Binder candidates against a bacterial transcription initiation protein

The target is a transcription initiation protein from Bacteroidota, possibly one domain of it: MGQFLLNFHHFPLPKNVVPTEAEFEAINKQWQDYIGGIAGQGKFVGTQRLDQEGTIIGPDGKLSNAVTDGKGLVVGTLTIEADSLDEAVELSKGCPVLAMGGSVEVRPVLAFDV

The binder is an 87-residue miniprotein, and the first baseline is this starting design: SERRERLLRKIRRYIREVQAEFDRETDPEVRARSARALDYYRAVVRKVEAASPEEFEREERRFQARGGSSYGPSPDVAEALNREARR

Co-folded model of the target and the binder:
């Protein structure tokens, strides 16, 4: 059993796009069902929701917005437990961000040596 | 409070940006979308300006939830799940 970080990548919504209350509730339910399913298997560790506004510090120290040239940004994270990367990938395929046109980057979390 | 002022500055910036887009946009569908967004942001500003401390926290969470609508359960649900995981 190891830990895996799921980075959710998506384009930020344009500021002139505000979901209706019904649209927001439907999306929220999909996420509740997805994460609840992982938690029901005892595999949930934690989740973070990120503001789509942020700052990138370049190697020259120059600042830019977190939104990049049309590739999207990390909008949230989920840490899960799984027996292998393959299992973590399978658990990630149900993620609602995929149906919304985003992607999930699955990375094993390495332990520090003591 | 400093958090209230930061949120208001952010939303007022959004209003200025969307207003500028609306003013230069010619596609009727895009203009209508921008007008609806402006109505929403202006309503949030009014609620946040008038909010008690408890009301402010609720309005802040609502705005943050809808501002990141491509990801995640509501902040309340995410906090509860994280709390259960630490048990």
């Amino acid at each position: 059993m190891g830990q895996f970080l799921l980075n959710f990548h998506h384009f930020p919504l344009p500021k002139n796009v505000v979901p209706t209350e019904a649209e927001f509730e439907a999306i929220n339910k999909q996420w509740q069902d997805y994460i609840g399913g992982i938690a029901g298997q005892g595999k949930f560790v934690g989740t973070q929701r990120l503001d789509q506004e942020g700052t990138i510090i370049g190697p020259d120290g120059k600042l830019s917005n977190a939104v990049t040239d049309g590739k999207g940004l990390v909008v949230g994270t989920l840490t899960i437990e799984a027996d292998s990367l393959d299992e973590a990938v399978e658990l990630s395929k149900g993620c609602p961000v995929l149906a919304m046109g985003g992607s999930v980057e699955v990375r094993p979390v390495l332990a520090f040596d003591v | 409070s400093e958090r209230r002022e930061r949120l208001l500055r952010k939303i007022r910036r959004y209003i200025r940006e969307v207003q500028a887009e609306f003013d230069r946009e010619t596609d009727p569908e895009v203009r209508a979308r921008s007008a609806r967004a402006l109505d929403y942001y202006r309503a949030v500003v009014r609620k946040v300006e008038a909010a008690s401390p408890e009301e402010f926290e609720r309005e802040e969470r609502r705005f943050q939830a809808r501002g990141g609508s491509s990801y995640g359960p509501s902040p309340d649900v995410a906090e509860a799940l994280n709390r259960e995981a630490r048990r």

Where do the two meet? The target offers a loop around Lys15, Asn16 and Val18, an acidic patch at Asp51 and Glu53, a strand edge near Arg49, and a greasy surface that includes Phe8, Phe24, Trp31, Ile35 and Phe44. In the starting model, binder helices 1 and 2 cover the Lys15 loop, with Lys10 and Arg13 reaching the acids. Helix 3 and the loop after it run along Arg49, and helix 4 lies against Ile35 and Phe44. Every structure and every outcome here comes from computation; no experiment has checked any of them. Each candidate is compared with the baseline, the best design so far.

1. What does the replacement of glycine 68 to methionine do at the end of binder helix 3? It is predicted to be harmless, with binding about the same, so the baseline stays. Gly68 makes a backbone hydrogen bond to target Arg49. Met68 only grazes Arg49 and Asp51, and neighboring Ala65 loses its own backbone bond to Arg49. The contacts alone would suggest a loss, so they don't explain the even result.

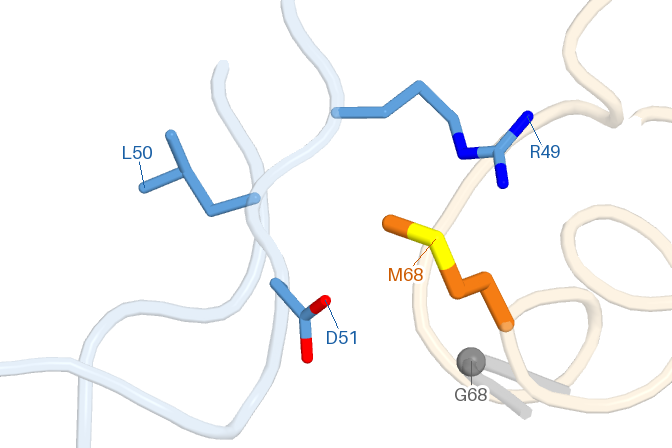
Close-up of glycine 68 to methionine, with the old side chain gray, the new one orange, and target residues Arg49, Leu50 and Asp51 blue. Here and below, any dashes link polar atoms that lie close in one sampled model; the text counts only contacts that most of the models share.

2. How does helix 2 respond to serine 34 to isoleucine? The candidate is predicted to bind more weakly, and the baseline is kept. Ser34 hydrogen-bonds to target Asn16, whereas Ile34 can only rest against it. Binder Glu21 picks up a hydrogen bond to Asn16, but Arg33 loses its contact there. A likely reason is that a greasy side chain suits polar Asn16 less well than a small polar one.

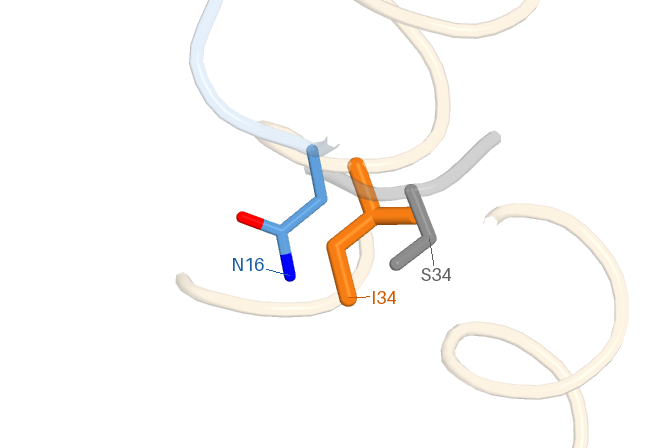
Close-up of serine 34 to isoleucine beside target residue Asn16.

3. What if three replacements come together: glutamate 21 to tryptophan, alanine 65 to arginine and serine 70 to glutamate? The set is predicted to be severely harmful, and the baseline stands. The model no longer places the binder with confidence, so there are no new contacts to read. Before the change, Ala65 sits against target Phe24 and bonds through its backbone to Arg49, Ser70 touches His10, and Glu21 lies at the margin near Asn16. Large or charged side chains may not fit where small ones sat, but the blame can't be divided.

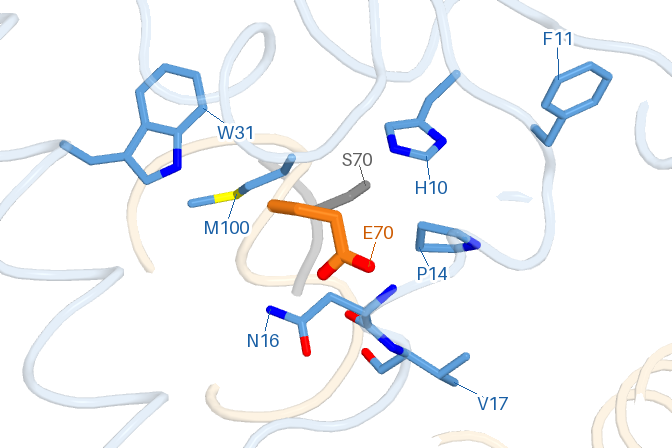
Close-up of serine 70 to glutamate, with target residues His10, Phe11, Pro14, Asn16, Val17, Trp31 and Met100.

4. Can helix 1 take valine 18 to histidine? This candidate is predicted to bind far more weakly, leaving the baseline unchanged. Val18 nestles against target Lys15 and Asn16, and with His18 the model loses a reliable placement altogether. The swap gives up a compact greasy side chain for a polar ring, which may be part of the cause, though the contacts don't show why the effect is so large.

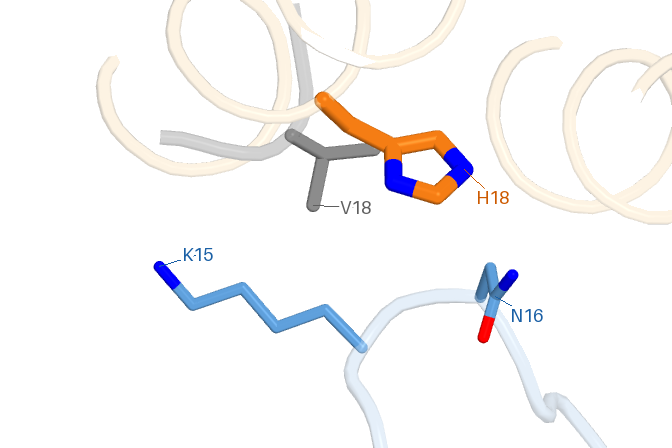
Close-up of valine 18 to histidine, with target residues Lys15 and Asn16.

5. What follows from lysine 10 to glutamate, tyrosine 40 to proline and glycine 68 to isoleucine in one candidate? Together they are predicted to be severely harmful, and the baseline remains. No trustworthy pose survives. Lys10 had formed a salt bridge with target Asp51, Tyr40 had leaned on Val18, and Gly68 had bonded through its backbone to Arg49. Glutamate probably repels Asp51, since both are negative, and proline tends to disrupt a helix. Which replacement matters most is unresolved.

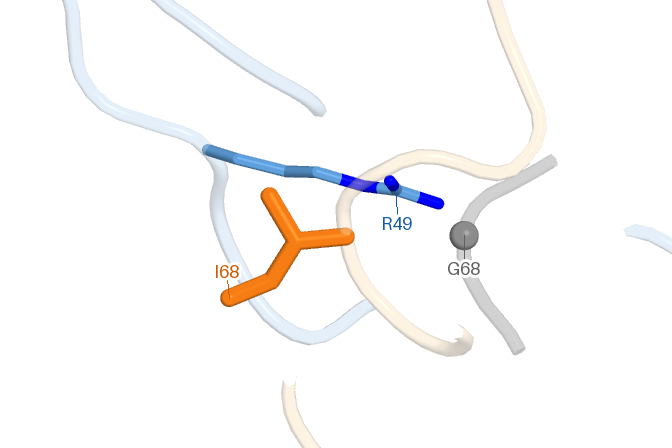
Close-up of glycine 68 to isoleucine, the variant laid onto the earlier design's pose, with target residue Arg49.

6. And tyrosine 40 to leucine, with nothing else altered? Here too the candidate is predicted to bind far more weakly, and the baseline is retained. Tyr40, on helix 2, rests against target Val18. Leucine is also greasy, yet the model can't settle on a binding pose with it. The loss of the aromatic ring may matter, but one contact with Val18 hardly accounts for so large a drop.

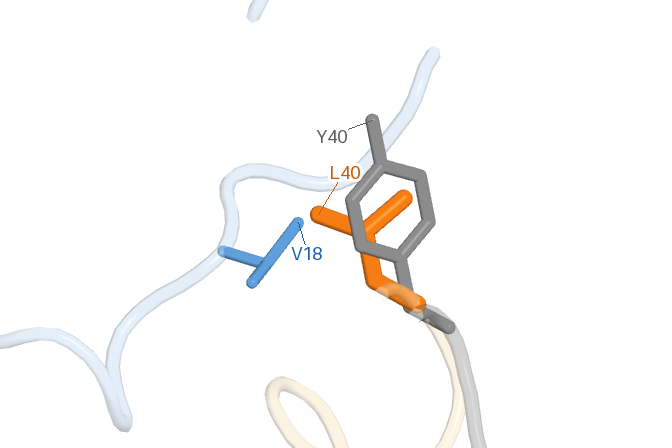
Close-up of tyrosine 40 to leucine, the variant laid onto the earlier design's pose, with target residue Val18.

7. Does glycine 67 to asparagine change much near the end of helix 3? It is predicted to be harmless, about level with the baseline, which isn't replaced. Gly67 has only a slight contact with target Gln52, and Asn67 an equally slight one with Val18. Nearby Ser69 gains hydrogen bonds to Arg49, Leu50 and Val75, yet the prediction doesn't improve. Position 67 seems to lie at the margin of the interface.

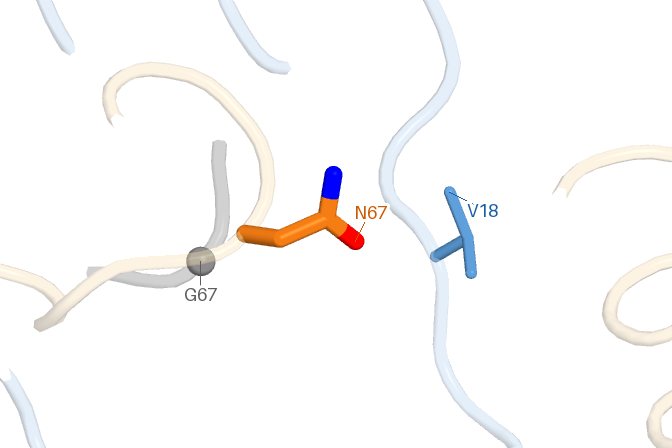
Close-up of glycine 67 to asparagine, with target residue Val18.

8. What becomes of a candidate with valine 18 to aspartate, tyrosine 71 to isoleucine and alanine 85 to isoleucine? It is predicted to bind more weakly, so the baseline holds. Asp18 keeps Asn16 but loses Lys15. Tyr71 had touched Phe8, Trp31, Arg49, Val75 and Gly76 and hydrogen-bonded to Thr47, Arg49 and Thr77; Ile71 instead meets His10, Leu13 and Met100. Ile85 keeps Phe44 but not Val45. Isoleucine has no hydroxyl to replace tyrosine's polar contacts, a plausible part of the loss, but the three effects can't be separated.

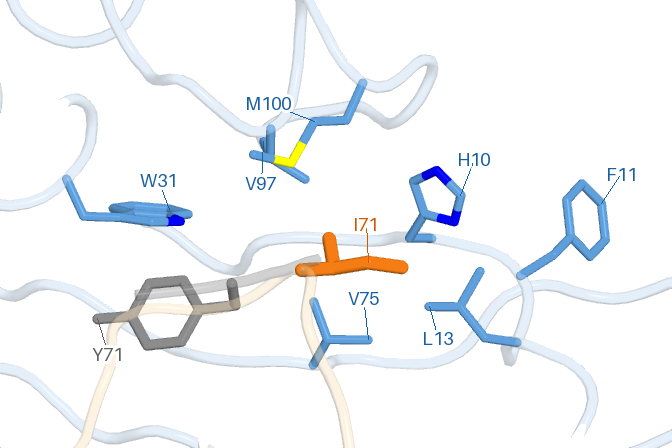
Close-up of tyrosine 71 to isoleucine, with target residues His10, Phe11, Leu13, Trp31, Val75, Val97 and Met100.

9. Would tyrosine 41 to glutamate suit helix 2, so close to a target lysine? It is predicted to be severely harmful, and the baseline doesn't change. Tyr41 lies against Lys15 and Val18 and hydrogen-bonds to the backbone of Lys15. Glutamate might be expected to attract that positive lysine, yet the model finds no dependable pose. Charge alone apparently doesn't replace the broad aromatic side chain.

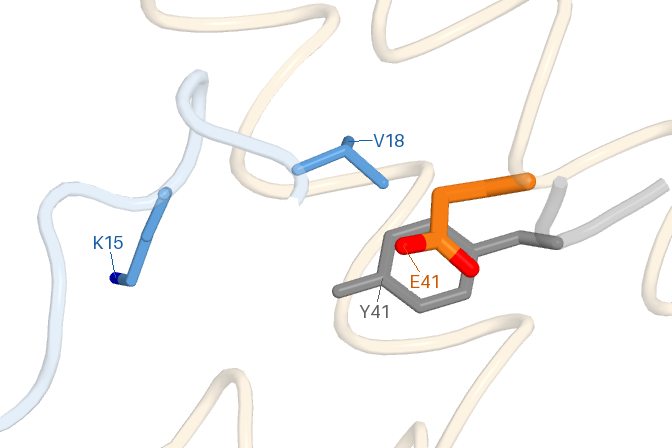
Close-up of tyrosine 41 to glutamate, with target residues Lys15 and Val18.

10. How does the binder fare with lysine 10 to proline, glutamate 17 to lysine and tyrosine 71 to phenylalanine? The trio is predicted to bind far more weakly, and the baseline carries on. The pose is lost. Lys10 and Glu17 had formed salt bridges with target Asp51 and Lys15, while Tyr71 had spanned the strand edge. Lysine at 17 would face another positive charge, a likely source of repulsion. The result says little about phenylalanine 71 by itself.

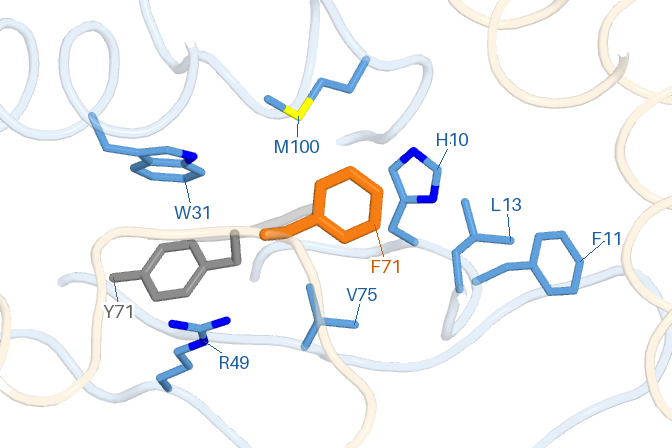
Close-up of tyrosine 71 to phenylalanine, with target residues His10, Phe11, Leu13, Trp31, Arg49, Val75 and Met100.

11. What does leucine 81 to phenylalanine bring to helix 4? It is predicted to be helpful: the candidate binds more tightly in the model and becomes the new baseline. Leu81 touches target Ile35 and Phe44. Phe81 keeps both and adds Gln32, Gly36 and Ala39, while hydrogen bonds appear from Gln64 to Arg49 and from Ser74 to Asn28. The larger ring probably covers more of this greasy surface.

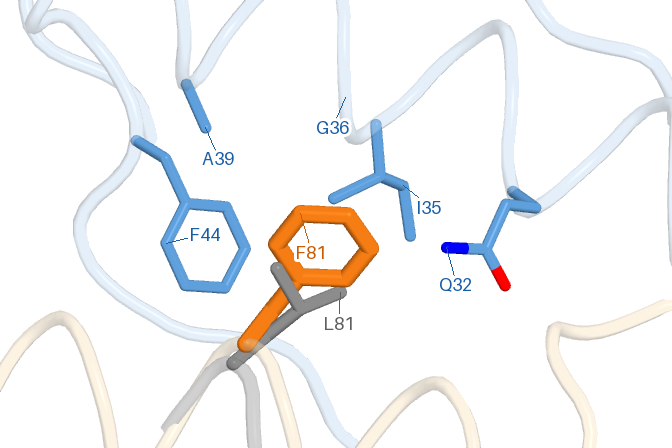
Close-up of leucine 81 to phenylalanine, with target residues Gln32, Ile35, Gly36, Ala39 and Phe44.

12. With Phe81 in place, what do tyrosine 14 to phenylalanine, alanine 65 to valine and arginine 66 to glycine do? Combined, they are predicted to be severely harmful, and the baseline is unmoved. Confidence in the pose disappears. Tyr14 had hydrogen-bonded to target Glu53, Ala65 had met Phe24 and Arg49, and Arg66 had reached the Pro19 backbone, Glu21 and Phe24. Glycine has no side chain to make Arg66's contacts, which may contribute, but no single replacement can be held responsible.

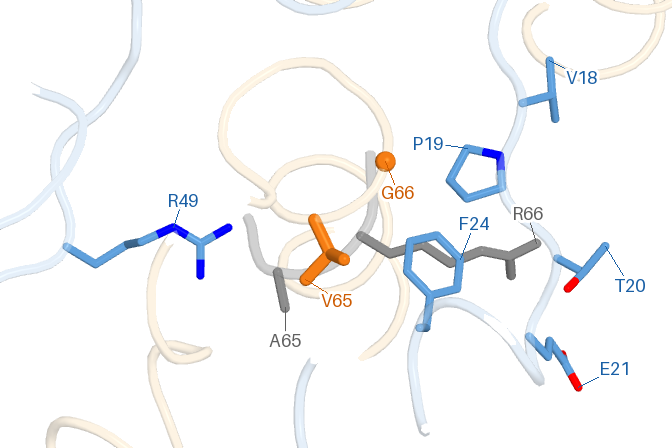
Close-up of arginine 66 to glycine and alanine 65 to valine, with target residues Val18, Pro19, Thr20, Glu21, Phe24 and Arg49.

13. Is arginine 62 to lysine noticed on helix 3? It is predicted to be harmless, scarcely different from the baseline, which stays. Neither side chain has a lasting contact with the target. Nearby Arg66 loses its salt bridge with target Glu21, evidently at little predicted cost. The positive charge at 62 is preserved, and the position seems to matter little here.

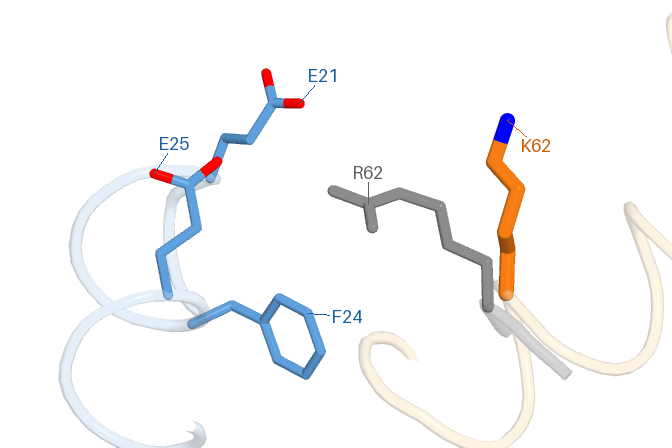
Close-up of arginine 62 to lysine, with target residues Glu21, Phe24 and Glu25.

14. What is the effect of proline 73 to glutamate, serine 74 to glutamate and phenylalanine 81 to leucine? This candidate is predicted to bind more weakly, so the baseline survives. Glu73 gives up Trp31 and the backbone bond to Arg49, though it gains Gln32. Glu74 still hydrogen-bonds to Asn28. Leu81 keeps only Phe44 of the five residues Phe81 had touched, and Tyr71 loses His10, Leu13 and Met100. The smaller side chain at 81 is a probable contributor, not a proven one.

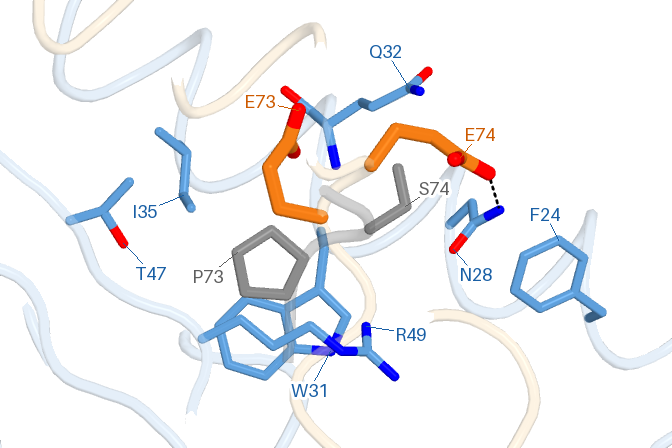
Close-up of proline 73 to glutamate and serine 74 to glutamate, with target residues Phe24, Asn28, Trp31, Gln32, Ile35, Thr47 and Arg49.

15. What do lysine 10 to arginine, glycine 68 to methionine and serine 74 to threonine do as a set? They are predicted to be helpful, binding more tightly, and all three enter the new baseline. Arg10 bridges both Asp51 and Glu53, where Lys10 had only Asp51. Met68 now lies against Asp51. Thr74 keeps a hydrogen bond to Asn28 and adds contact with Phe24, while Pro73 gains Phe8, Gln48 and Arg49 but loses Ile35. Arginine's second acidic partner is a reasonable explanation, but the credit remains shared.

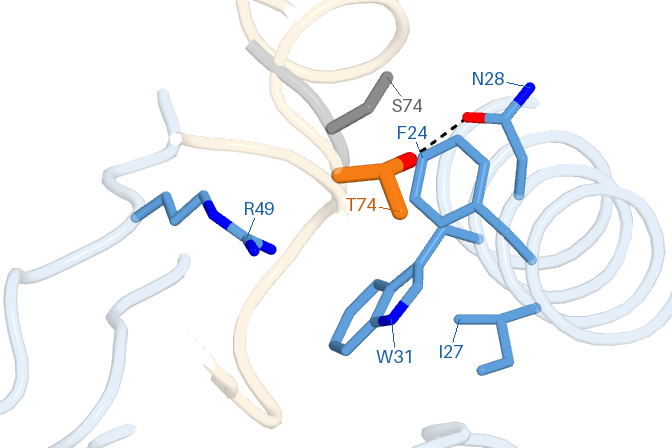
Close-up of serine 74 to threonine, with target residues Phe24, Ile27, Asn28, Trp31 and Arg49.

16. How well does the new baseline tolerate valine 44 to threonine, tyrosine 71 to leucine and glycine 72 to valine? The combination is predicted to be harmful, and the baseline is kept. Residue 44 has no steady target contact before or after. Leu71 loses the firm hold on His10, Leu13 and Met100, and Val72 touches Val75 but forfeits Gly72's backbone bonds to Trp31 and Arg49. Those lost contacts may explain the drop, though the trio hides each share.

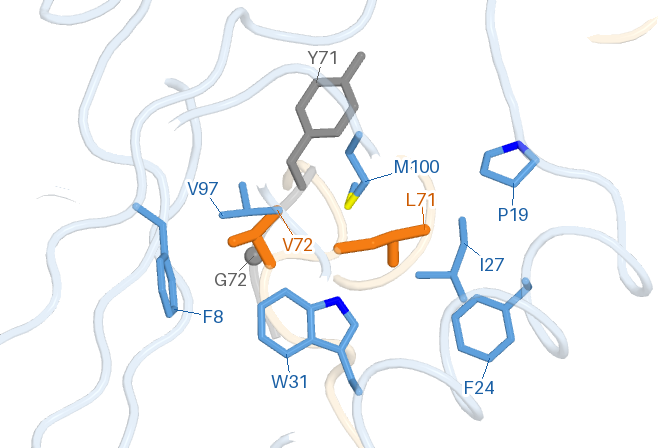
Close-up of tyrosine 71 to leucine and glycine 72 to valine, with target residues Phe8, Pro19, Phe24, Ile27, Trp31, Val97 and Met100.

17. And if tyrosine 71 to leucine comes instead with arginine 62 to histidine and arginine 66 to methionine? This set is predicted to be harmless, roughly matching the baseline, which isn't displaced. Leu71 now keeps His10, Leu13 and Met100. His62 gains a hydrogen bond to target Glu21, and Met66 trades Arg66's bond to the Pro19 backbone for contact with Pro19, Glu21 and Phe24. A greasy side chain can apparently serve at 71 when it keeps those neighbors.

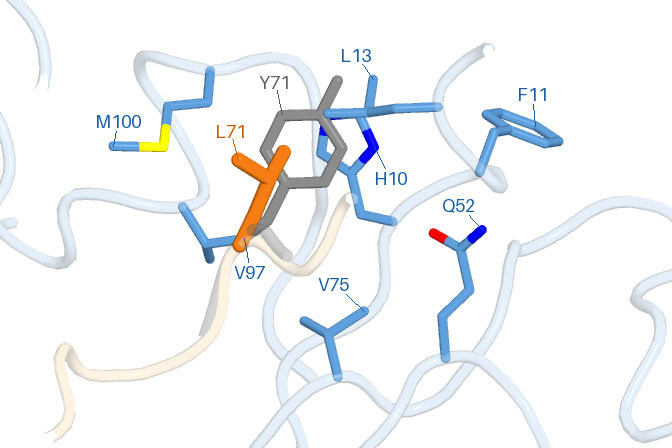
Close-up of tyrosine 71 to leucine, with target residues His10, Phe11, Leu13, Gln52, Val75, Val97 and Met100.

18. What happens on tyrosine 41 to histidine, phenylalanine 81 to valine and asparagine 82 to glycine? The candidate is predicted to bind more weakly, and the baseline persists. His41 has only a faint contact with Lys15 and Val18. Val81 retains Phe44 alone, and Gly82 loses the hydrogen bond that Asn82 makes to the Thr47 backbone. All three new side chains are smaller, which probably leaves the surface less well covered, but their separate costs are unknown.

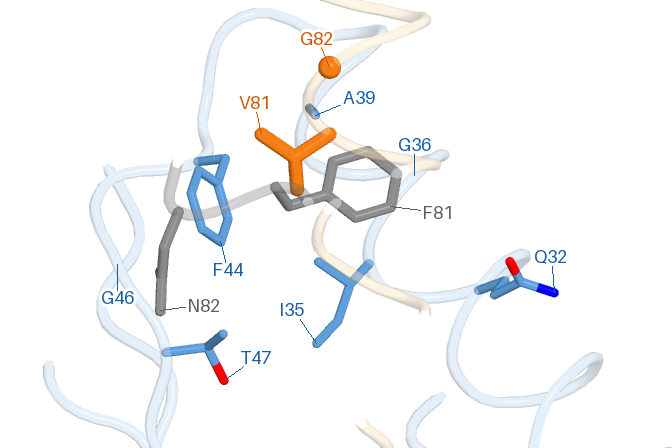
Close-up of phenylalanine 81 to valine and asparagine 82 to glycine, with target residues Gln32, Ile35, Gly36, Ala39, Phe44, Gly46 and Thr47.

19. Can the loop accept proline 73 to tryptophan? It is predicted to be harmful, and the baseline stays in place. Trp73 holds on to Phe8, Trp31 and Arg49, including the backbone bond to Arg49, but loses Gln48. Around it, Tyr71 drops Leu13 and Gly72 loses its backbone bonds to Trp31 and Arg49. The bulky ring probably disturbs a loop that proline fits more neatly.

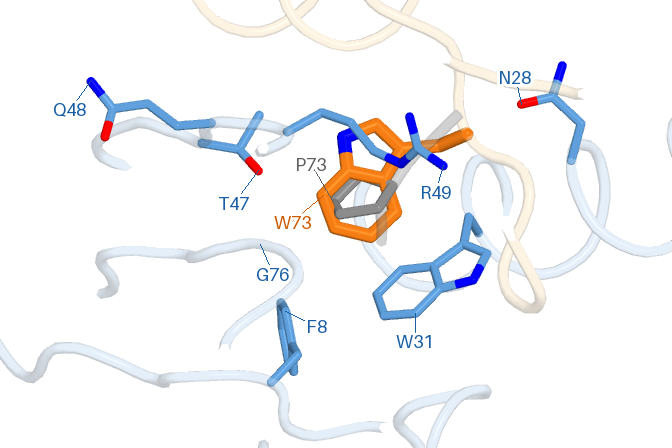
Close-up of proline 73 to tryptophan, with target residues Phe8, Asn28, Trp31, Thr47, Gln48, Arg49 and Gly76.

Which design stands at the end? It is the baseline set in paragraph 15, carrying Arg10, Met68, Thr74 and Phe81, and it is predicted to bind much more tightly than the starting design: SERRERLLRRIRRYIREVQAEFDRETDPEVRARSARALDYYRAVVRKVEAASPEEFEREERRFQARGMSSYGPTPDVAEAFNREARR

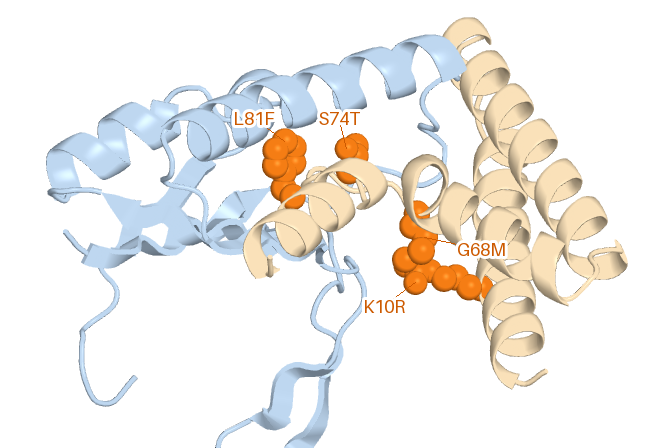
The whole final complex, with the target pale blue, the binder pale orange, and the side chains that differ from the start shown as orange spheres.

What, then, does this target want from a binder? The predictions favor a large aromatic side chain at 81, against Ile35, Ala39 and Phe44; phenylalanine helps on its own, and sets that put leucine or valine there do worse. Around the Lys15 loop they favor tyrosine at 40 and 41, valine at 18 and a small polar serine at 34. Glutamate 17 suits Lys15, and a positive side chain at 10 suits Asp51 and Glu53, with arginine reaching both. The evidence at 10 and 17 comes only from combined replacements.

In the loop, the predictions favor keeping proline 73 and, more tentatively, glycine 72 with its backbone bonds. Threonine 74 belongs to a helpful set but is never tested alone. Methionine 68 is harmless by itself at the start and part of that same set later. Position 71 needs contact with the greasy residues around it, through tyrosine or sometimes leucine. Positions 62 and 67 look permissive.

What is best avoided? Negative charge facing Asp51, positive charge facing Lys15, proline within the helices, and bulk at 73. Small residues at 65 and 70 also look safer than large or charged ones, though that rests on mixed sets.